A minibinder against an excisionase-family DNA-binding protein

The surface covered by this 64-residue helical minibinder ran from a short loop of the target, along the helix that follows it, to a neighbouring helix, and it presented both polar and nonpolar groups. The target was a DNA binding domain-containing protein of the excisionase family, from Gammaproteobacteria. All structures were computed, and every verdict on binding is a prediction from a modelled interface, not a measurement.

Target sequence: MDNKRLYTSGEVAKACGVTLRTVLNWIAKGLLKAHRLPGARGDARILKSDLVDFMREHQMPIPVELETSERKALIVDDERAMANSIQRVLRSLGFKTLVASDGFSAGLLYAQEKPQLMTLDLQMPKLNGMEVLQRIQHQKSGRILVISGMDATLLQATLELGADAYLAKPFDNEELEALLGQWF

Starting binder: QLEKYLKEFREVYAQFSPEDKKEMRELYREIAPEIESPEQEANDLRGLIILFRADLEKERAAQQ

In silico complex, binder last:
């Protein structure tokens, strides 16, 4: 299973069967979203999810190496900026993402979609994350990553209820990517 | 196949403004030395249509 989540413009050219100049023209026109990484040469990186969406939008044949089955991830977080940040990282890892902003919605979507990954904020206003874990522990379908600003003593209980790891706030994208790379 | 894409390209190209045609020809000239196969050429021609399709649709809407 290919876990590659970021593509260079050259790799995009190969995947689409076009010249590099064609890809650069798409990026310059804003048709293919690209991100410039800090440092070095200002090289552009293209998220796999954005590349696949672009190819589907324009009815291009999708190469087999991009046709890996999309794994589902459920993001349970009521902070919009945090959910968006997690969603971007998970999409770069090849996940189809779903977002729930409260525990009740999280339980419903978990049962319906049976995600391979759930990220779970323990401190949501309407339902705490411990209650979410208790509801789903008998129907666990994949890995559960708990995200919290709480100390490690409380997080130990989440492991007993089926969490596979925790990640303390604040964290950067590299920390999240490294942890998920151990599982996917 | 290449013949199908070349026909499609010609039909769409005819609908572009003279300014867009000039720009598309200039971009093709930039791309052409790097084309290594008929299949790649067809894909690159479609890629040029993608670049200009939004402009073509905007021009058609403005003419209504």
């Amino acid at each position: 299973m290919d876990n590659k989540r970021l593509y260079t413009s050259g790799e995009v050219a190969k995947a689409c069967g076009v010249t590099l100049r064609t890809v650069l023209n798409w990026i310059a026109k804003g048709l293919l979203k690209a991100h410039r990484l800090p440092g070095a040469r200002g090289d552009a990186r293209i998220l796999k999810s954005d590349l696949v969406d672009f190819m589907r939008e324009h009815q291009m044949p999708i190469p087999v190496e991009l046709e890996t089955s999309e794994r589902k991830a459920l993001i349970v977080d009521d902070e919009r900026a945090m959910a968006n940040s997690i969603q971007r990282v998970l999409r770069s890892l090849g996940f189809k993402t779903l977002v729930a902003s409260d525990g009740f919605s999280a339980g419903l979507l978990y049962a319906q979609e049976k995600p391979q990954l759930m990220t779970l904020d323990l401190q949501m206003p309407k339902l705490n994350g411990m209650e979410v874990l208790q509801r789903i522990q008998h129907q666990k379908s994949g890995r559960i990553l708990v995200i919290s600003g709480m100390d490690a003593t409380l997080l130990q209980a989440t492991l007993e209820l089926g969490a596979d790891a925790y990640l303390a706030k604040p964290f950067d994208n590299e920390e999240l990517e490294a942890l998920l790379g151990q599982w996917f | 196949q290449l013949e199908k894409y070349l026909k499609e390209f010609r039909e769409v190209y005819a609908q572009f403004s003279p300014e867009d045609k000039k720009e598309m020809r200039e971009l093709y000239r930039e791309i052409a030395p790097e084309i290594e196969s008929p299949e790649q050429e067809a894909n690159d021609l479609r890629g040029l249509i993608i670049l200009f399709r939004a402009d073509l649709e905007k021009e058609r809407a403005a003419q209504q």

On the target, the loop comprised G17, V18 and T19, the following helix carried R21, T22, N25, W26 and K29, and the neighbouring helix supplied F54 and H58. The binder met them with its second and third helices. Each step made one or two replacements in the template, meaning the best design so far, and was judged against it.

Step 1. Q40M and E41Y were made together in the binder's third helix. Q40 had rested against target V18, while E41 had no lasting contact. The thing to know about this pair is that it was predicted to leave the interaction with the target about the same. M40 lay against V18 and T19, and Y41 made no steady contact. Methionine, long and flexible like glutamine, could presumably cover the same patch. The template was unchanged.

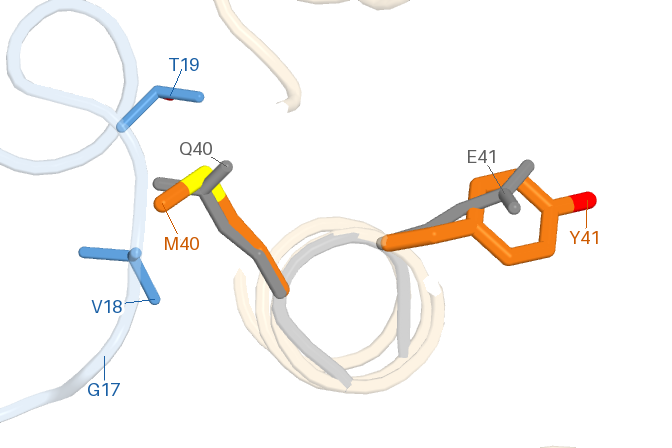
Q40M and E41Y near target G17, V18 and T19, with old side chains in gray, new ones in orange and target residues in blue. Dashes in these pictures mark polar contacts in a single prediction; the text goes by what most predictions agree on, which may be fewer bonds.

Step 2. G47I and L51Q altered the middle of the same helix. The backbone of G47 had hydrogen-bonded to target W26, and L51 had leaned on target N25, W26 and K29. In this variant, predicted recognition of the target was far poorer. No reliable bound arrangement emerged. Isoleucine may have crowded a spot where glycine allowed a close approach, or glutamine may have suited the tryptophan less well than leucine; the two effects could not be separated.

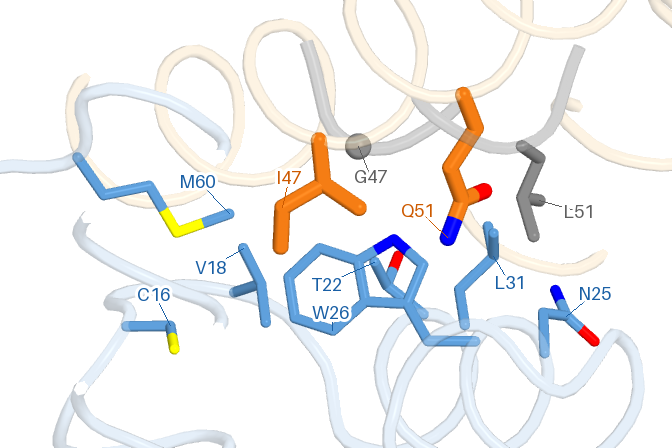
G47I and L51Q, laid onto the template's pose, with target T22, N25 and W26 among the residues drawn.

Step 3. D55M replaced a third-helix aspartate that had formed a salt bridge with target K29. In the presence of D55M, modelled binding appeared greatly diminished, and the binder could not be placed with confidence. Methionine has no charge to pair with lysine, so loss of that attraction was a plausible cause.

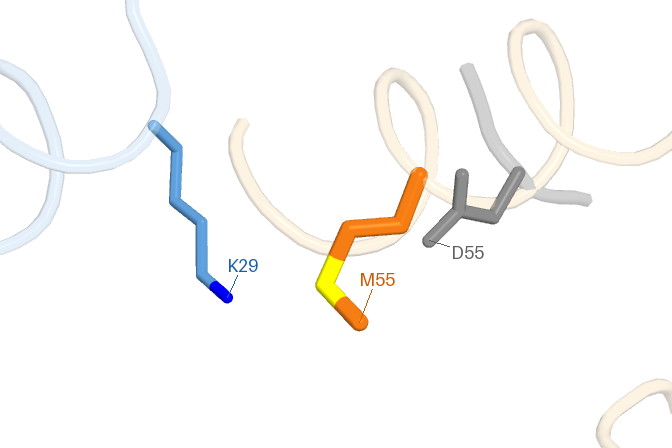
D55M beside target K29.

Step 4. N43G removed a third-helix side chain that had lain against target G17 and hydrogen-bonded to its backbone. The thing to know about N43G is that it left the computed interaction essentially alone. G43 only grazed G17 and V18. The asparagine's bond thus seemed dispensable, perhaps because water can satisfy an exposed backbone group nearly as well. The template kept N43.

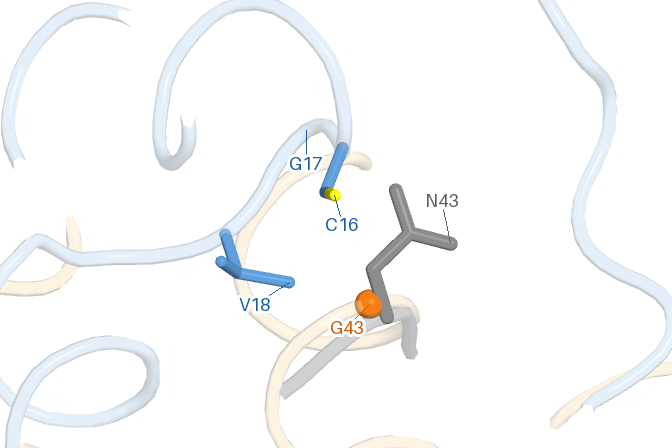
N43G beside target C16, G17 and V18.

Step 5. D55A put a small, neutral side chain in place of the binder's salt-bridge partner for target K29. In the D55A variant, predicted recognition was far poorer, with no trustworthy pose. Since a short side chain fared like the long methionine, the missing carboxylate was a likelier explanation than crowding.

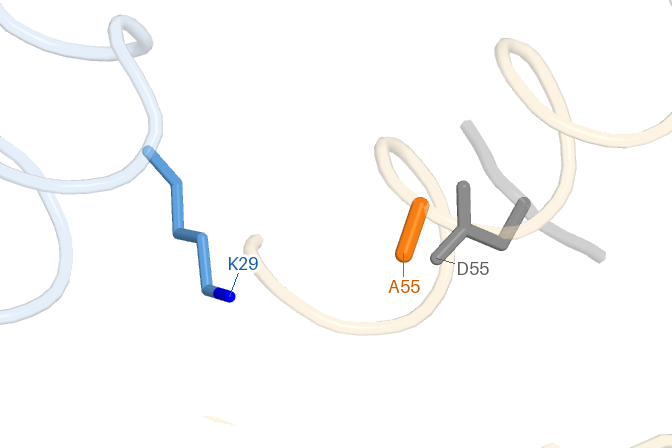
D55A beside target K29.

Step 6. D44H and R46S were combined in the third helix. D44 had sat against target V18 and T19, hydrogen-bonding to the T19 backbone and to the side chains of T19 and T22; R46 had only brushed target Q59 and M60. With these replacements, modelled binding appeared greatly diminished. H44 still touched V18 and T19 but made none of those bonds, and S46 skimmed M60. Binder I50 gained contact with M60, but the binder lost its E34 salt bridge to R21, its Q40 contact with V18 and its N43 bond to G17. Aspartate is well suited to capping the exposed backbone at the start of a helix, so its loss was the likelier cause, although R46S was not tested alone.

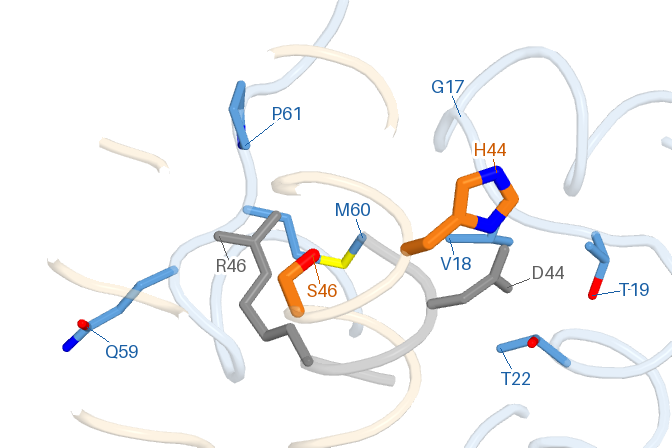
D44H and R46S, with target V18, T19, T22, Q59 and M60 among the residues drawn.

Step 7. D44Y and I50W brought aromatic rings into the third helix. D44 had bonded to target T19 and T22, and I50 had nestled against target W26, F54 and H58. The thing to know about this pair is that it was predicted to weaken the interaction severely. No convincing complex formed in the model. Tyrosine probably could not reproduce the aspartate's short-range bonds, and tryptophan may have been too large for its site; either could have sufficed.

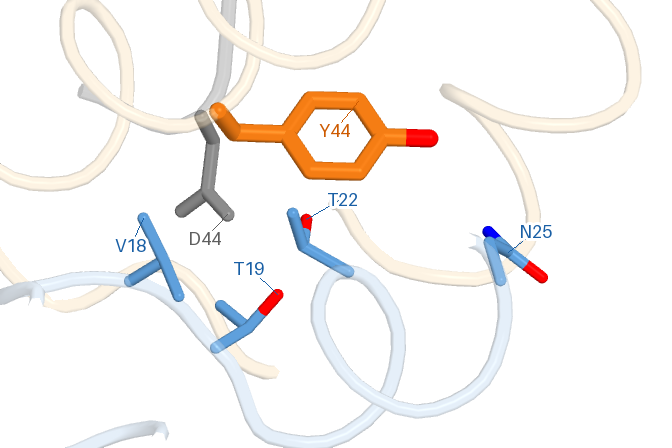
D44Y, laid onto the template's pose, near target V18, T19, T22 and N25.

Step 8. I35N changed a residue in the loop between the binder's second and third helices, where isoleucine had made only glancing contact with target T19. In the I35N variant, predicted recognition was far poorer, and the binder had no dependable placement. So slight a contact did not explain this. The isoleucine may have helped hold the binder's own loop in shape.

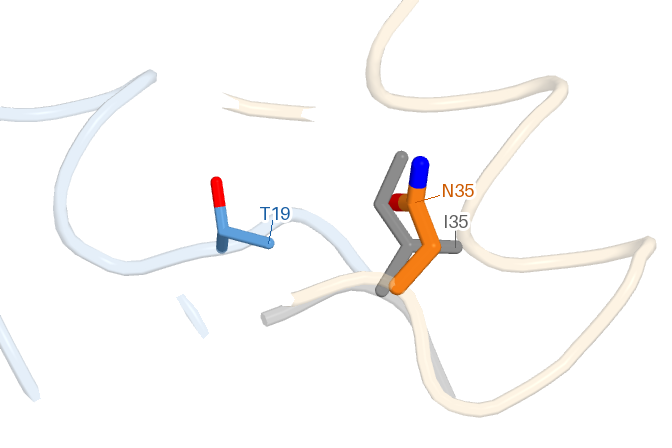
I35N beside target T19.

Step 9. A54E added a negative charge to the binder's third helix, at an alanine with no steady target contact. In the presence of A54E, modelled binding appeared enhanced. E54 made no steady contact either, so direct contacts did not account for the gain. Longer-range attraction to basic target residues such as K29 was one possibility. This variant became the template.

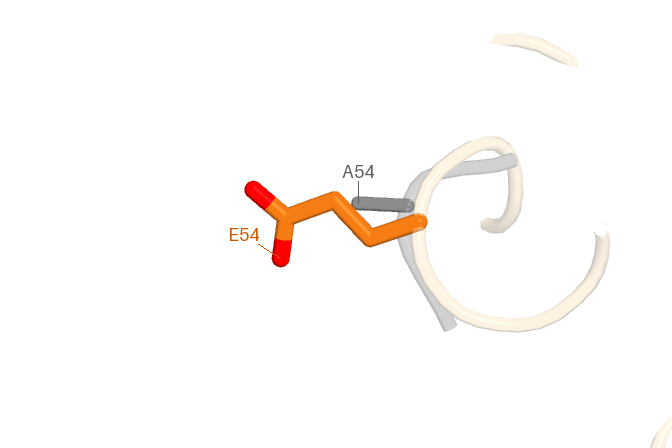
A54E, with no target residue close enough to be drawn.

Step 10. I50V shortened the binder side chain that lay against target W26, F54 and H58. The thing to know about I50V is that it was predicted to weaken the interaction. V50 kept F54 and H58 but no longer reached W26. Isoleucine's extra carbon apparently helped fill this aromatic site, and the template retained it.

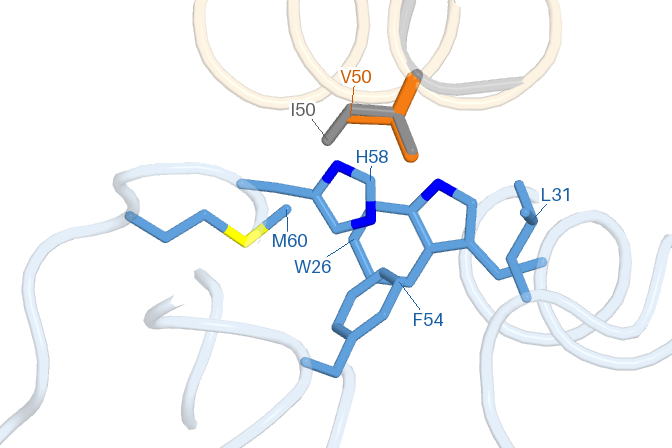
I50V near target W26, L31, F54, H58 and M60.

Step 11. D55Y replaced the binder aspartate that, in the current template, only grazed target K29. In the D55Y variant, predicted recognition was far poorer. Y55 found no steady partner, and the interface shifted. Binder E23 paired with K29, R46 bonded to the backbone of target Q59, and L51 met target L31, while I50 lost W26 and F54, and Q40 lost a bond that the template made to the V18 backbone. As with methionine and alanine, removing the charge was costly, suggesting that it mattered even without a tight salt bridge.

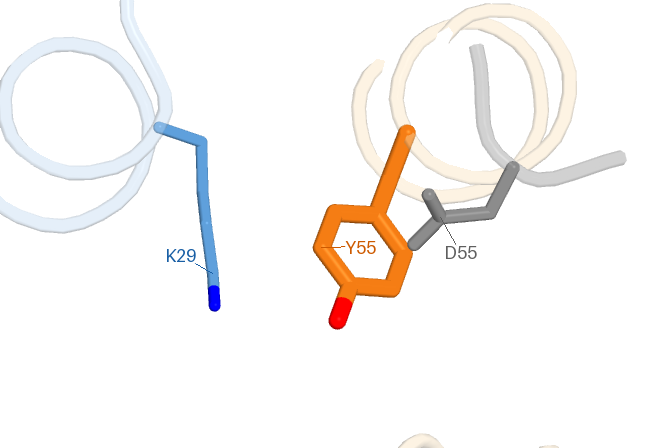
D55Y beside target K29, with the old binder laid onto the new pose.

Step 12. I31L in the binder's second helix was paired with A42I in its third. I31 had touched target T19 and R21, whereas A42 had no lasting contact. With these replacements, modelled binding appeared enhanced. L31 touched R21 alone, and I42 stayed clear of the target, so the contacts offered no explanation. Better packing within the binder was conceivable. Both replacements entered the template, joining A54E.

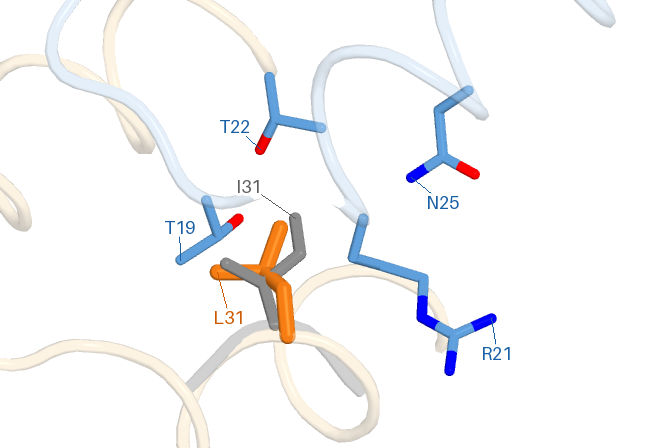
I31L near target T19, R21, T22 and N25.

Step 13. L31I restored isoleucine where the binder's leucine had rested on target R21. The thing to know about L31I is that it was expected to leave the interaction much as it was. I31 regained contact with T19 and kept R21. Either side chain seemed able to lie along the arginine's nonpolar stem, which hinted that A42I had contributed to the preceding gain. The template kept L31.

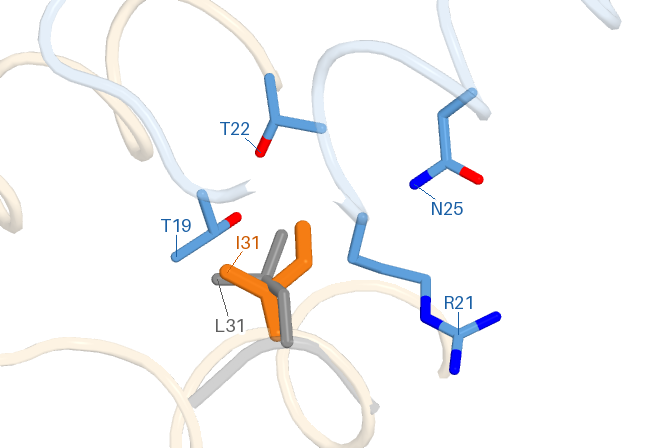
L31I near target T19, R21, T22 and N25.

Step 14. L31I was combined with Q40M. Binder L31 had contacted target R21, and Q40 had both touched target V18 and hydrogen-bonded to its backbone. In this variant, predicted recognition was far poorer, and no credible pose was found. Because L31I alone had been tolerated, suspicion fell on methionine, which cannot make glutamine's bond. Yet I31 and M40 had coexisted without penalty in step 1, where the template lacked that bond and E41Y was also present. The cost therefore seemed to depend on the surrounding sequence.

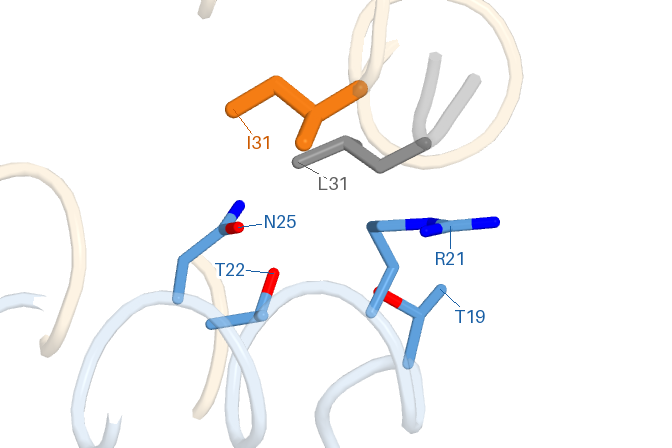
L31I, laid onto the template's pose, near target T19, R21, T22 and N25.

Step 15. I50Q placed a polar amide where the binder's isoleucine had fitted against target W26, F54 and H58. In the presence of I50Q, modelled binding appeared greatly diminished, and the complex was not confidently resolved. Burying an amide among these rings would probably cost it favorable bonds to water. Together with the valine result, this suggested a need for both nonpolar character and sufficient reach.

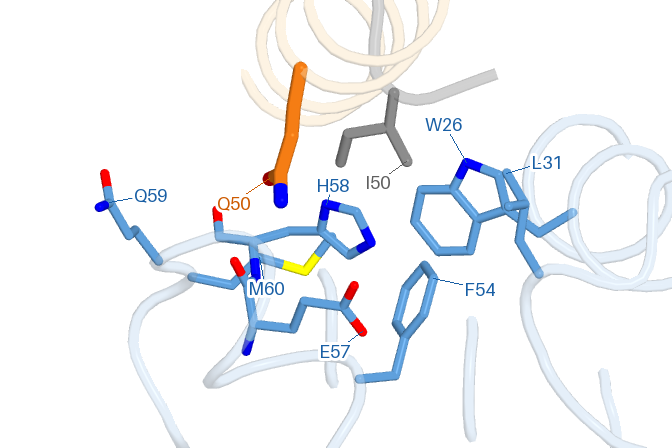
I50Q, laid onto the template's pose, with target W26, F54 and H58 among the residues drawn.

Step 16. Q40H and N43F replaced the binder amides that had bonded to the backbone of target V18 and G17, respectively. The thing to know about this pair is that it was predicted to weaken the interaction sharply. The model gave no dependable docking. Since glycine had been tolerated at position 43 in an earlier template, losing the asparagine's bond was an unlikely sole cause. Crowding by the rings or loss of the Q40 bond could have been responsible.

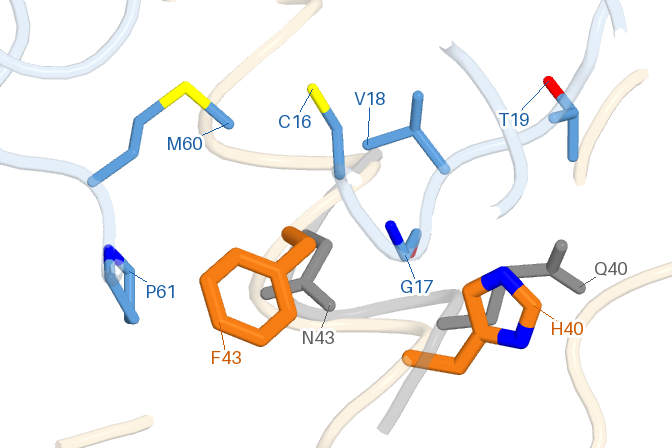
Q40H and N43F, with target G17, V18 and T19 among the residues drawn.

Step 17. L51I changed the branching of a binder residue that had lain against target N25, W26 and K29 and bonded to K29 through its backbone. In the L51I variant, predicted recognition was about intact. I51 touched target W26, K29 and L31, giving up N25 and the backbone bond. Binder E23 gained a salt bridge to K29, while I50 lost W26. These exchanges may have roughly cancelled, and the template kept L51.

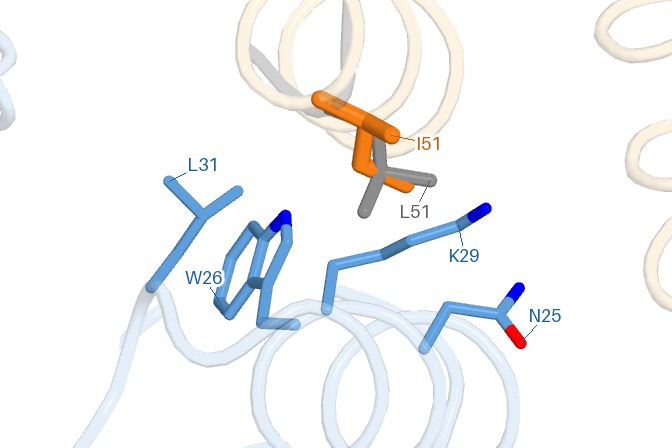
L51I near target N25, W26, K29 and L31.

The best design overall was the template from step 12, carrying I31L, A42I and A54E. Its modelled interface was confident, and its predicted binding was far better than that of the starting design.

Final binder: QLEKYLKEFREVYAQFSPEDKKEMRELYRELAPEIESPEQEINDLRGLIILFREDLEKERAAQQ

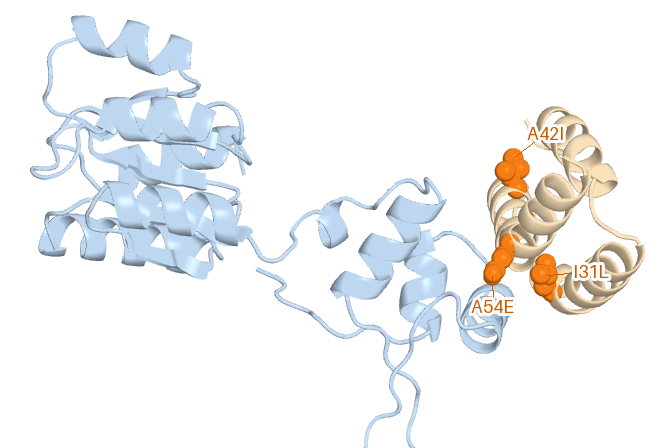
The final complex, with the target in pale blue, the binder in pale orange and the side chains that differ from the start as orange spheres.

Around the target's loop, the predictions favored compact polar side chains: binder D44 bonding to T19 and T22, and Q40 to the V18 backbone. N43 appeared less important. Target R21 was met by a salt bridge from binder E34 and by leucine or isoleucine at position 31. At the aromatic patch of W26, F54 and H58, the predictions favored isoleucine at binder position 50, with leucine or isoleucine at 51. The best design also kept G47 close to W26 and bonded R53 to H58. Near target K29, negative charge was favored, with binder D55 retained and E54 added. Binder I35, and probably I42, helped despite little or no target contact.

The predictions argued against neutralizing binder position 55, shrinking position 50 or making it polar, and putting asparagine at 35. Bulky rings at 40, 43, 44 and 50, and the G47I and L51Q combination, also looked best avoided, although these were tested only in pairs.